The target was ClpC, the ATP-binding subunit of the ATP-dependent Clp protease from Nocardiopsis, possibly a single domain of it: MFERFTDQARNAVVHAQNETVALKHKRIGSGHFLLGLAQEGNGLSASTLAALGLEYAAVRAQVAQLGGRQKRILRPYRKFDRETKKALEDSLTAALKREHNFIGTEHMLLGLLSGKGNTACQVLQNLGVPPEQVVQHVNRTLDELAKHTQDPGQGHETLPKLMGEQ

The starting design was a 75-residue minibinder: DDDDEADMSKEELLEHAIKKAKRALKKAKTEEEKRELRDMIRELEEKRAAGNYKNIYKIMIYPQIFAVTIAFFNQ

A model of the two together, with the target as the first chain:
């Protein structure tokens, strides 16, 4: 199952931890997850956020303001909070619903924004971009990709090659 | 902040990642999950033996992702 996460999806989680450490927050929350997705420039999530006018610096400022700072010296290791665990679970659900055998940044963004009222959704609302607009954009992109990946002239490959970062 | 934490904790972080991966292996139900975890543990142990601490944050994240996915599919 872990091999089904795309390189972009794995990198997004690493970025989320890096931001949690840099901001001196105790746990990786849904806001840090959003930052990680925005920072992974080769993923569909970053292109969606950019298309909707969400600037990384503005998103980061919101996440920094909403997080709880730690006063003590922290290990570089940070655990996921409840919102982030749910976002990951809902990412798996989003992939299953599309019968994808991979988890990409698009599924992670859908899973992240299914947690109504979580920090990521609050950040988007505060920046004037309804989470529903992001979800609609992702779903339209996935619907369009499904038309092209079902082209009978391409042969049958596993989804990692079709997601190939071709 | 204390730079000693970052430098002194690299070996400890790698040991912690190996421990979490071994715990996840005990909980894994499918042969695919077991194979992936055995490969991860082997890779982590090779990094420890080589003194290779590059990508230490990636090393710490992967067992956490695996724990969430195992819990999801065991429901």
């Amino acid at each position: 199952m872990f091999e089904r996460f795309t390189d972009q999806a794995r990198n997004a989680v690493v970025h989320a931890q890096n931001e949690t450490v840099a901001l001196k927050h105790k746990r990786i929350g849904s806001g840090h997850f959003l930052l990680g997705l925005a920072q992974e420039g080769n993923g569909l999530s970053a292109s969606t956020l950019a298309a909707l006018g969400l600037e990384y610096a503005a998103v980061r400022a919101q996440v920094a303001q909403l997080g709880g700072r730690q006063k003590r010296i922290l290990r570089p290791y940070r655990k996921f909070d409840r919102e982030t665990k749910k976002a990951l679970e809902d990412s798996l659900t989003a992939a299953l619903k599309r019968e994808h055998n991979f988890i990409g940044t698009e599924h992670m963004l859908l899973g992240l924004l299914s947690g109504k009222g979580n920090t990521a959704c609050q950040v988007l609302q505060n920046l004037g971009v309804p989470p529903e607009q992001v979800v609609q954009h992702v779903n339209r992109t996935l619907d369009e990709l499904a038309k092209h990946t079902q082209d009978p002239g391409q042969g049958h490959e596993t989804l990692p090659k079709l997601m190939g970062e071709q | 902040d204390d730079d000693d934490e970052a430098d002194m904790s690299k070996e400890e972080l790698l040991e912690h990642a190996i421990k979490k991966a071994k715990r996840a292996l005990k909980k894994a139900k499918t042969e695919e999950e077991k194979r992936e975890l055995r490969d991860m543990i082997r890779e982590l142990e090779e990094k420890r033996a080589a003194g290779n601490y590059k990508n230490i944050y990636k090393i710490m994240i992967y067992p956490q992702i695996f724990a969430v996915t195992i819990a999801f599919f065991n429901q």

The binder's fourth helix lay across a largely hydrophobic target surface formed by Phe2, Phe5, Val13, Phe80, Leu88 and Leu92. Its second helix met the target loop carrying Tyr77, and its third approached the target's N-terminus around Glu3. All structures and changes in binding here came from computation, not from measurement. Each mutant was compared with the baseline, the best design up to that point.

The first mutant changed binder Asp2 to Phe, Ser9 to Ile and Thr69 to Lys. Only Thr69, in helix 4, had steady contacts, with target Phe5 and Leu92. The mutant was predicted to bind worse and could not be placed reliably. A charged lysine probably suited that hydrophobic spot poorly, though it was not tested alone.

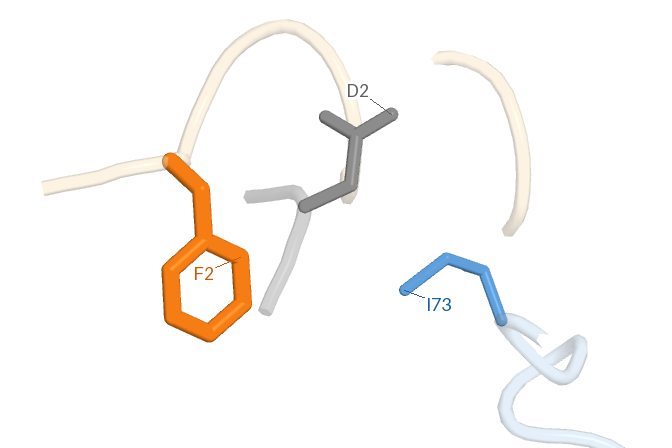
Asp2 to Phe near target Ile73, with the old side chain in gray, the new one in orange and target residues in blue. Throughout, dashed lines are the polar contacts of just the one model drawn; the text goes by what most predictions agree on, which may be fewer bonds.

Binder Phe72, which rested against target Glu89, Leu92 and Leu96, was changed to Pro. Computed binding went down, and no dependable pose emerged. Proline removed the aromatic ring and lacks the backbone NH that a helix needs, so both packing and helix 4 itself may have suffered.

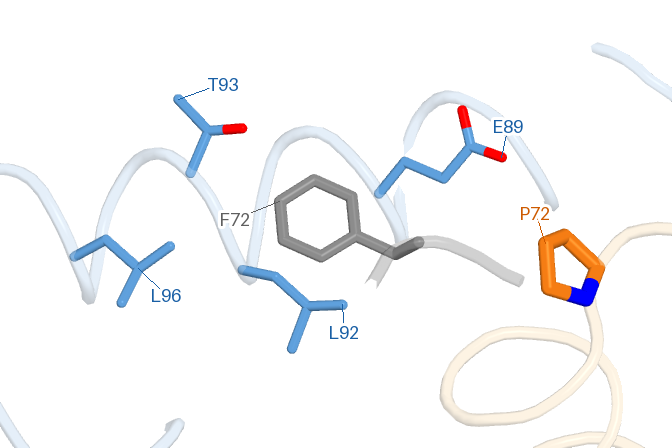
Phe72 to Pro beside target Glu89, Leu92, Thr93 and Leu96.

Next came Glu5 to Tyr in helix 1, where the glutamate only grazed target Arg75. This mutant came out behind in the prediction, with an uncertain placement. So faint a contact did not explain the result, although losing an acid near a basic loop may have mattered.

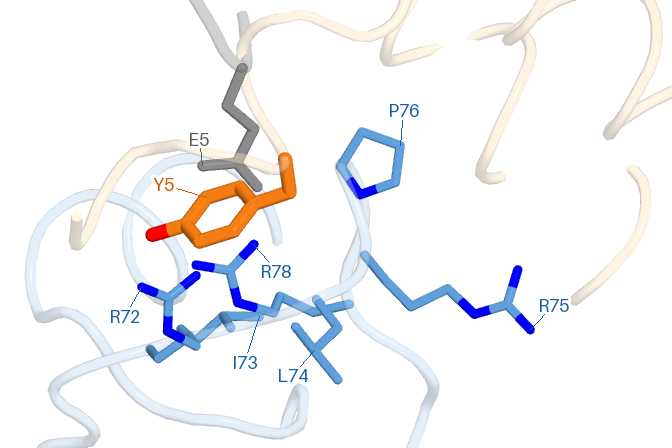
Glu5 to Tyr by target Arg72, Arg75, Pro76 and Arg78.

In helix 2, Leu13 and Lys20 were both changed to Phe. The leucine had leaned on target Tyr77, and the lysine had hydrogen-bonded to it. The pair was predicted to be damaging and left the binding mode unresolved. Phenylalanine could not supply that hydrogen bond, and two new rings may have crowded the tyrosine.

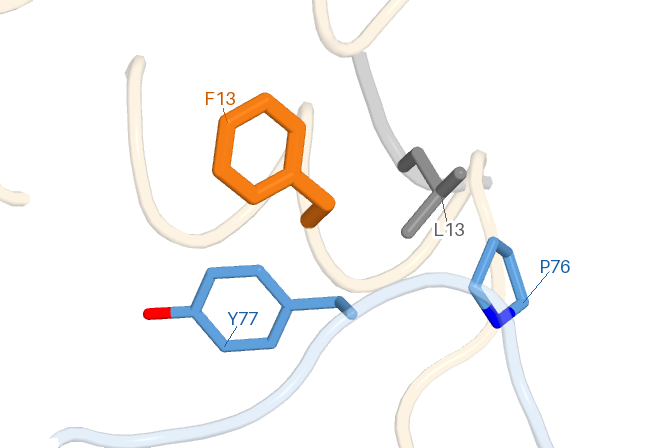
Leu13 to Phe next to target Pro76 and Tyr77.

A helix 4 mutant combined Lys58 to Tyr, Gln64 to Ile and Phe73 to Trp. Lys58 had touched target Val14, and Phe73 had touched Met1, Leu92 and Leu96. Gln64 had lain against target Tyr77 and Phe80 while hydrogen-bonding to the backbone of Arg78 and Phe80. By the model, the mutant was less likely to bind, and its pose was unreliable. Isoleucine cannot make those side-chain hydrogen bonds, which offered one possible cause.

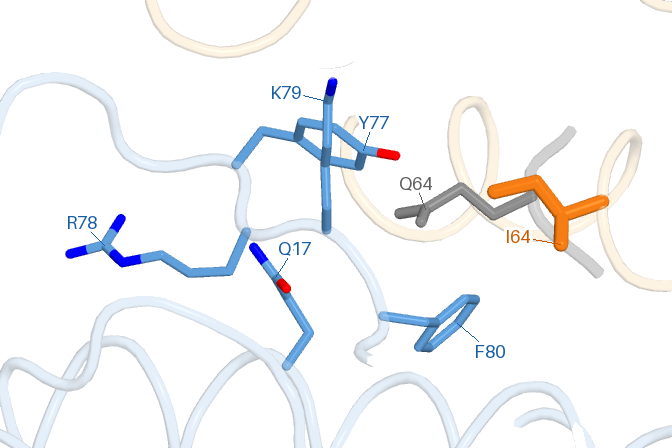
Gln64 to Ile among target Gln17, Tyr77, Arg78, Lys79 and Phe80.

Met60, a helix 4 residue in contact with target Tyr77, was changed to Val. The mutant was predicted to bind better and became the baseline. Valine kept the tyrosine contact, and binder Val68 now reached target Phe80. A shorter side chain perhaps let the helix settle more closely.

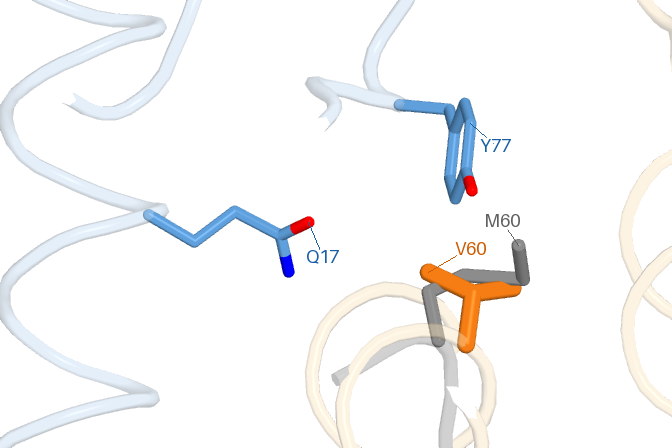
Met60 to Val near target Gln17 and Tyr77.

Binder Phe72, lying against target Glu89, Leu92 and Leu96, was then changed to Leu. Computed binding went down sharply, and the model found no convincing arrangement. Leucine is hydrophobic and sits well in helices, so the position seemed to need the size or flat shape of the ring.

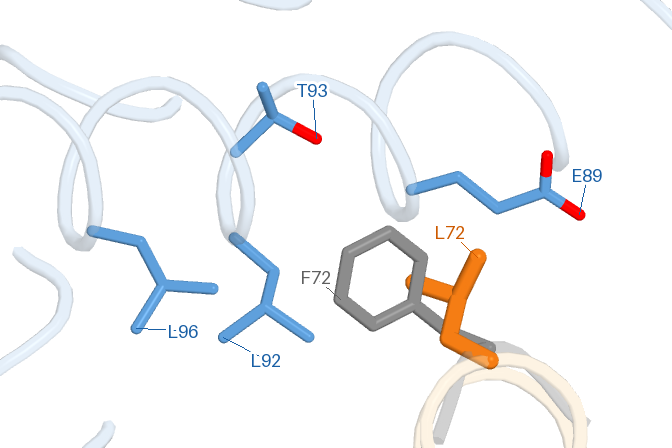
Phe72 to Leu facing target Glu89, Leu92, Thr93 and Leu96.

Ser9 to Asp was paired with Phe66 to Met. The serine, in a binder loop, had no lasting contact, while Phe66 in helix 4 met target Phe2. The mutant came out far ahead in the prediction, and both substitutions were carried forward. Met66 still met Phe2, and Asp9 brushed target Pro76. Binder Glu12 gained contact with Pro76, while Tyr57 lost it and Val60 left target Tyr77. Flexible methionine may have fitted Phe2 more easily, but neither substitution was isolated.

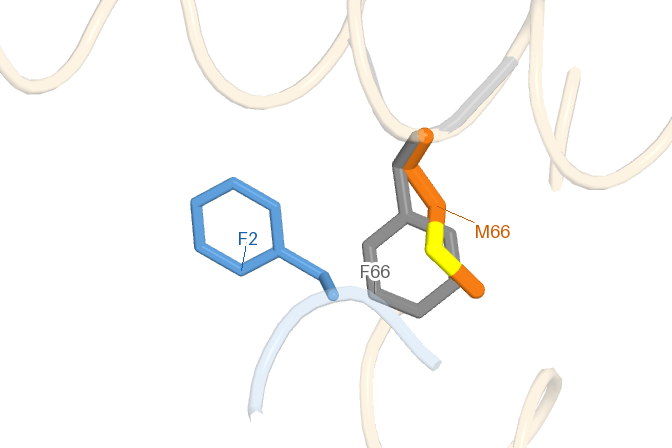
Phe66 to Met against target Phe2.

Glu36 in helix 3 was shortened to Asp. It had hydrogen-bonded to the backbone of target Met1 and Phe2 and touched Met1 and Glu3, despite sharing the latter's charge. The mutant was predicted to bind much worse. Asp36 lost the bonds and the packing but stayed near Glu3, and binder Thr69 lost target Phe5, among other shifts. With one methylene fewer, the acid apparently kept the repulsion without reaching the backbone.

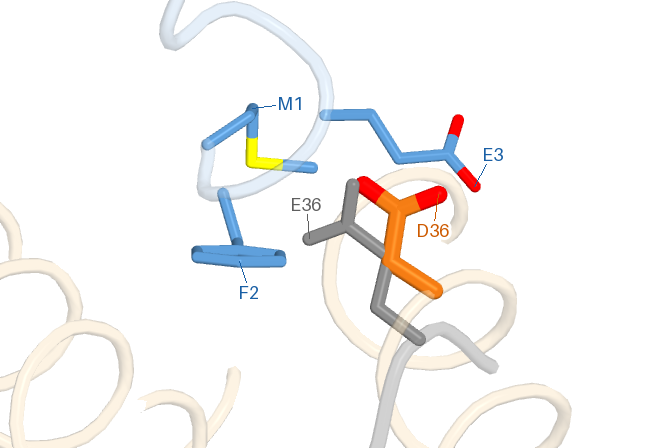
Glu36 to Asp at target Met1, Phe2 and Glu3.

Another mutant carried Ala6 to Met in helix 1, with Pro63 to Leu and Phe73 to Leu in helix 4. Only Phe73 had a steady partner, by then just target Met1. The set was predicted to be advantageous and formed the new baseline.

The pose shifted. Met6 nestled against target Lys26, Tyr77, Arg78 and Lys79 and made a backbone hydrogen bond with Arg75. Binder Asp2 and Glu5 formed salt bridges with target Lys79, and Asp3 with Lys26, while binder Glu12, Leu13 and His16 lost contacts with target Pro76 or Tyr77. Leu73 touched target Met1 and Leu92. Leu63 made no steady contact, though removing proline may have steadied its helix. Docking the acidic first helix onto basic loops plausibly helped, but no single substitution could be credited.

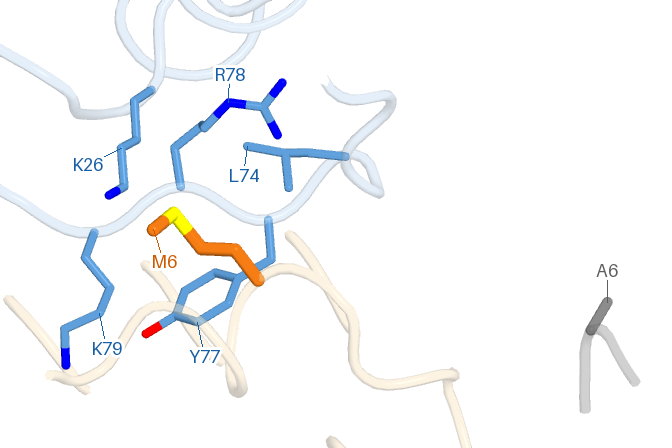
Ala6 to Met among target Lys26, Leu74, Tyr77, Arg78 and Lys79.

Binder Glu5 and Ile61 were each changed to Trp. Glu5 had formed a salt bridge with target Lys79, and Ile61 in helix 4 had sat among Val13, Gln17, Tyr77 and Phe80. The mutant fell far behind in the prediction and had no trustworthy pose. Tryptophan removed the charge at position 5 and was probably too bulky for the enclosed space at 61.

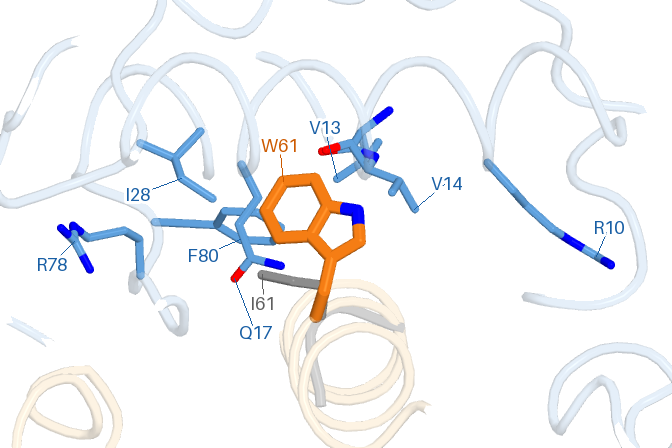
Ile61 to Trp surrounded by target Val13, Val14, Gln17 and Phe80.

Glu32 to Leu, Glu36 to Ile and Phe72 to Gln were tried together. The two helix 3 glutamates had hydrogen-bonded to the target's N-terminal backbone, Glu32 also pairing with Arg4, and Phe72 had covered target Glu89 and Leu92. By the model, this mutant was much less likely to bind, and its position was undetermined. It exchanged polar anchors for hydrophobic groups and a ring for an amide, any of which could have been costly.

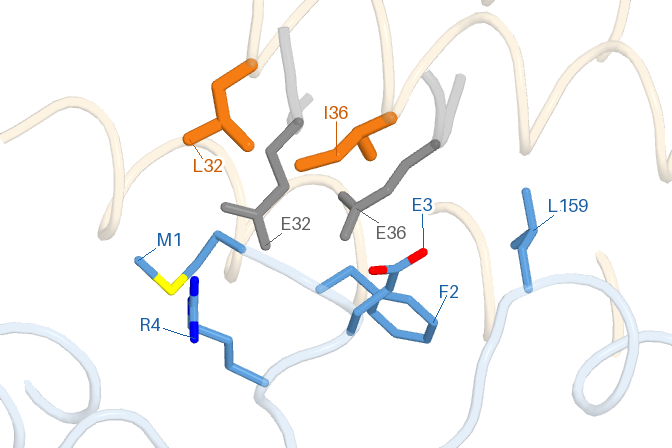
Glu36 to Ile and Glu32 to Leu near target Met1, Phe2, Glu3 and Arg4.

The next mutant changed Met6 to Ile, Met8 to Leu and Thr69 to Asp. Met6 had touched target Lys26 and Tyr77 through Lys79, Met8 had made a backbone hydrogen bond to Arg75, and Thr69 had met Phe5 and Leu92. Computed binding dropped steeply, with no credible pose. As with the earlier lysine, a charge at 69 may have been unwelcome, and branched isoleucine may have lacked methionine's reach.

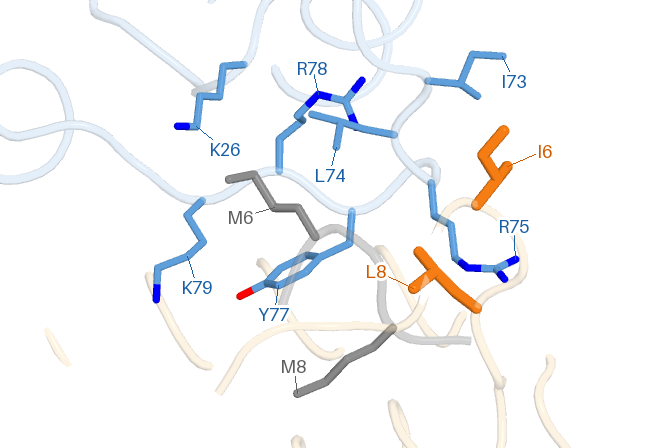
Met6 to Ile and Met8 to Leu by target Lys26, Arg75, Tyr77, Arg78 and Lys79.

Glu33 to Gln and Asp39 to Arg in helix 3 were combined with Val60 to Ala. Glu33 had skimmed target Met1, Val60 was again touching Tyr77, and Asp39, near Glu3 at the start, now had no steady partner. Computed binding went up, and all three entered the baseline. Arg39 formed a salt bridge with target Glu3, Ala60 kept Tyr77, and Gln33 had no persistent contact. Binder Lys58 touched target Val14, while Met8 lost its bond to Arg75. The new charge pair was a likely contributor, though it was not tested separately.

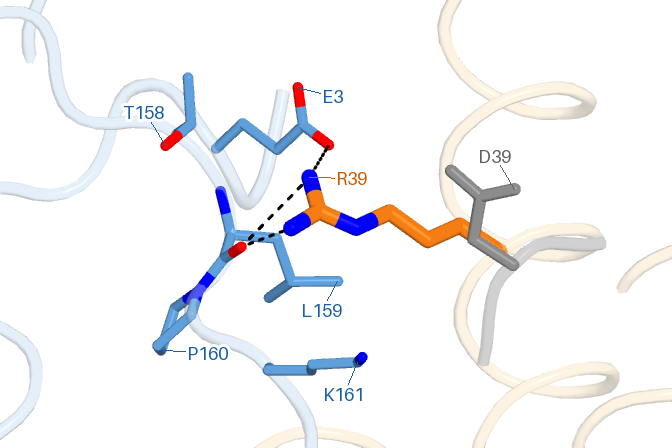
Asp39 to Arg near target Glu3, Thr158, Leu159, Pro160 and Lys161.

Asn55 to Leu, at a binder loop position without steady contacts, was joined with Phe72 to Leu, where the ring lay on target Glu89 and Leu92. The combination was predicted to be severely damaging and could not be docked with confidence. Leu72 alone had done similar harm in the prediction, making it the likelier cause.

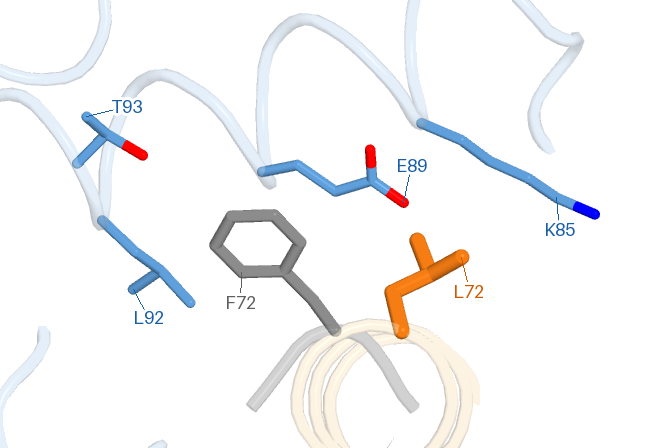
Phe72 to Leu beside target Lys85, Glu89, Leu92 and Thr93.

A further mutant had Glu5 to Asp, Lys47 to Met and Val68 to Thr. Glu5 had touched target Tyr77 and paired with Lys79, Lys47 in helix 3 had no regular partner, and Val68 in helix 4 had touched target Lys85. The set was predicted to be tolerated, with about the same binding, and was not kept. Asp5 formed salt bridges with target Lys26 and Lys79, Thr68 touched Lys85 and Leu88, and Met47 stayed clear. Preserving charge at 5 and shape at 68 probably explained the even result.

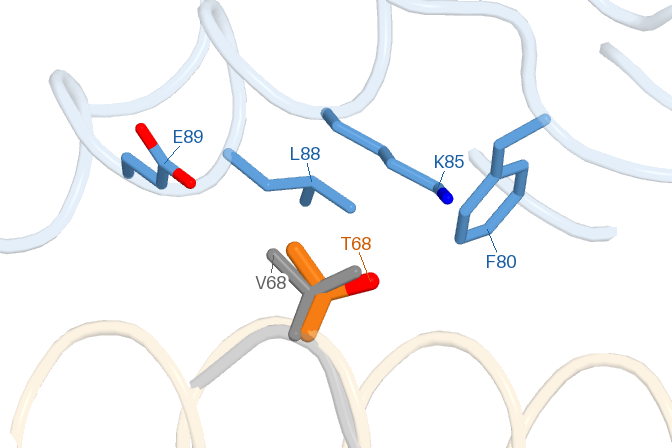
Val68 to Thr among target Phe80, Lys85, Leu88 and Glu89.

Binder Asp9, in light contact with target Arg75, was returned to Ser, and Phe72, against Glu89 and Leu92, was changed to Leu. This mutant was predicted to bind far worse. Both new residues kept those contacts, but binder Glu5 and Met6 lost target Tyr77, and Thr69 traded Leu92 for Met1. Leucine evidently could reach the same partners but perhaps covered them less fully, and losing Asp9 may also have counted.

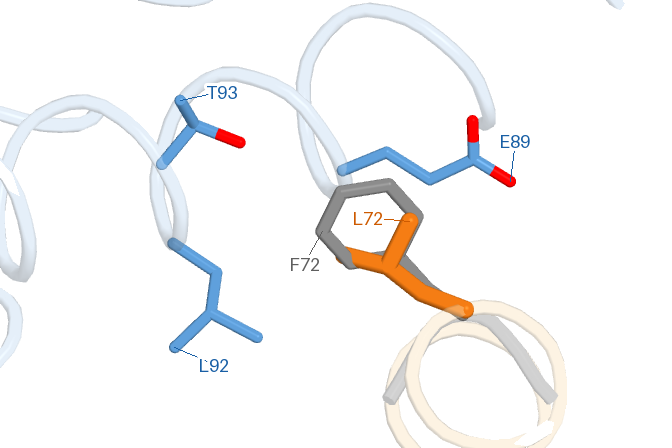
Phe72 to Leu against target Glu89, Leu92 and Thr93.

The best design overall carried Ala6 to Met, Ser9 to Asp, Glu33 to Gln, Asp39 to Arg, Met60 to Ala, Pro63 to Leu, Phe66 to Met and Phe73 to Leu. It had a confidently modelled interface and was predicted to bind far better than the start: DDDDEMDMDKEELLEHAIKKAKRALKKAKTEEQKRELRRMIRELEEKRAAGNYKNIYKIAIYLQIMAVTIAFLNQ

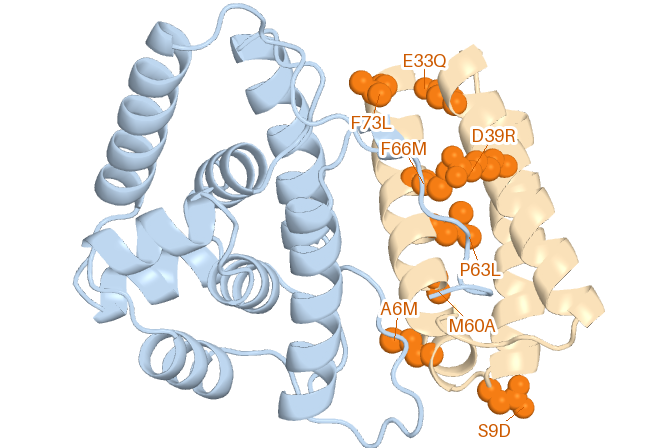
The final complex, with the target in pale blue, the binder in pale orange and side chains that differ from the start as orange spheres.

For this target, the predictions favored a mostly hydrophobic helix 4, with binder Ile61, Tyr62, Ile65 and Met66 covering the surface around target Phe2, Val13 and Phe80. They favored a small side chain at 60, uncharged Thr69, Gln64 bonded to the target loop's backbone, and especially the ring of Phe72 against target Glu89 and Leu92. At one edge, they favored binder acids at 2, 3 and 5 facing target Lys26, Arg27 and Lys79, with Met6 tucked alongside. At the other, they favored Glu32 and a full-length Glu36 holding the target's N-terminus, with Arg39 opposite target Glu3.

The clearest things to avoid, by the model, were replacing Phe72, shortening Glu36 and putting an aromatic residue at 5. Charge at 69, tryptophan at 61, isoleucine at 64 and added rings beside target Tyr77 also looked unfavorable, though these were seen only alongside other substitutions.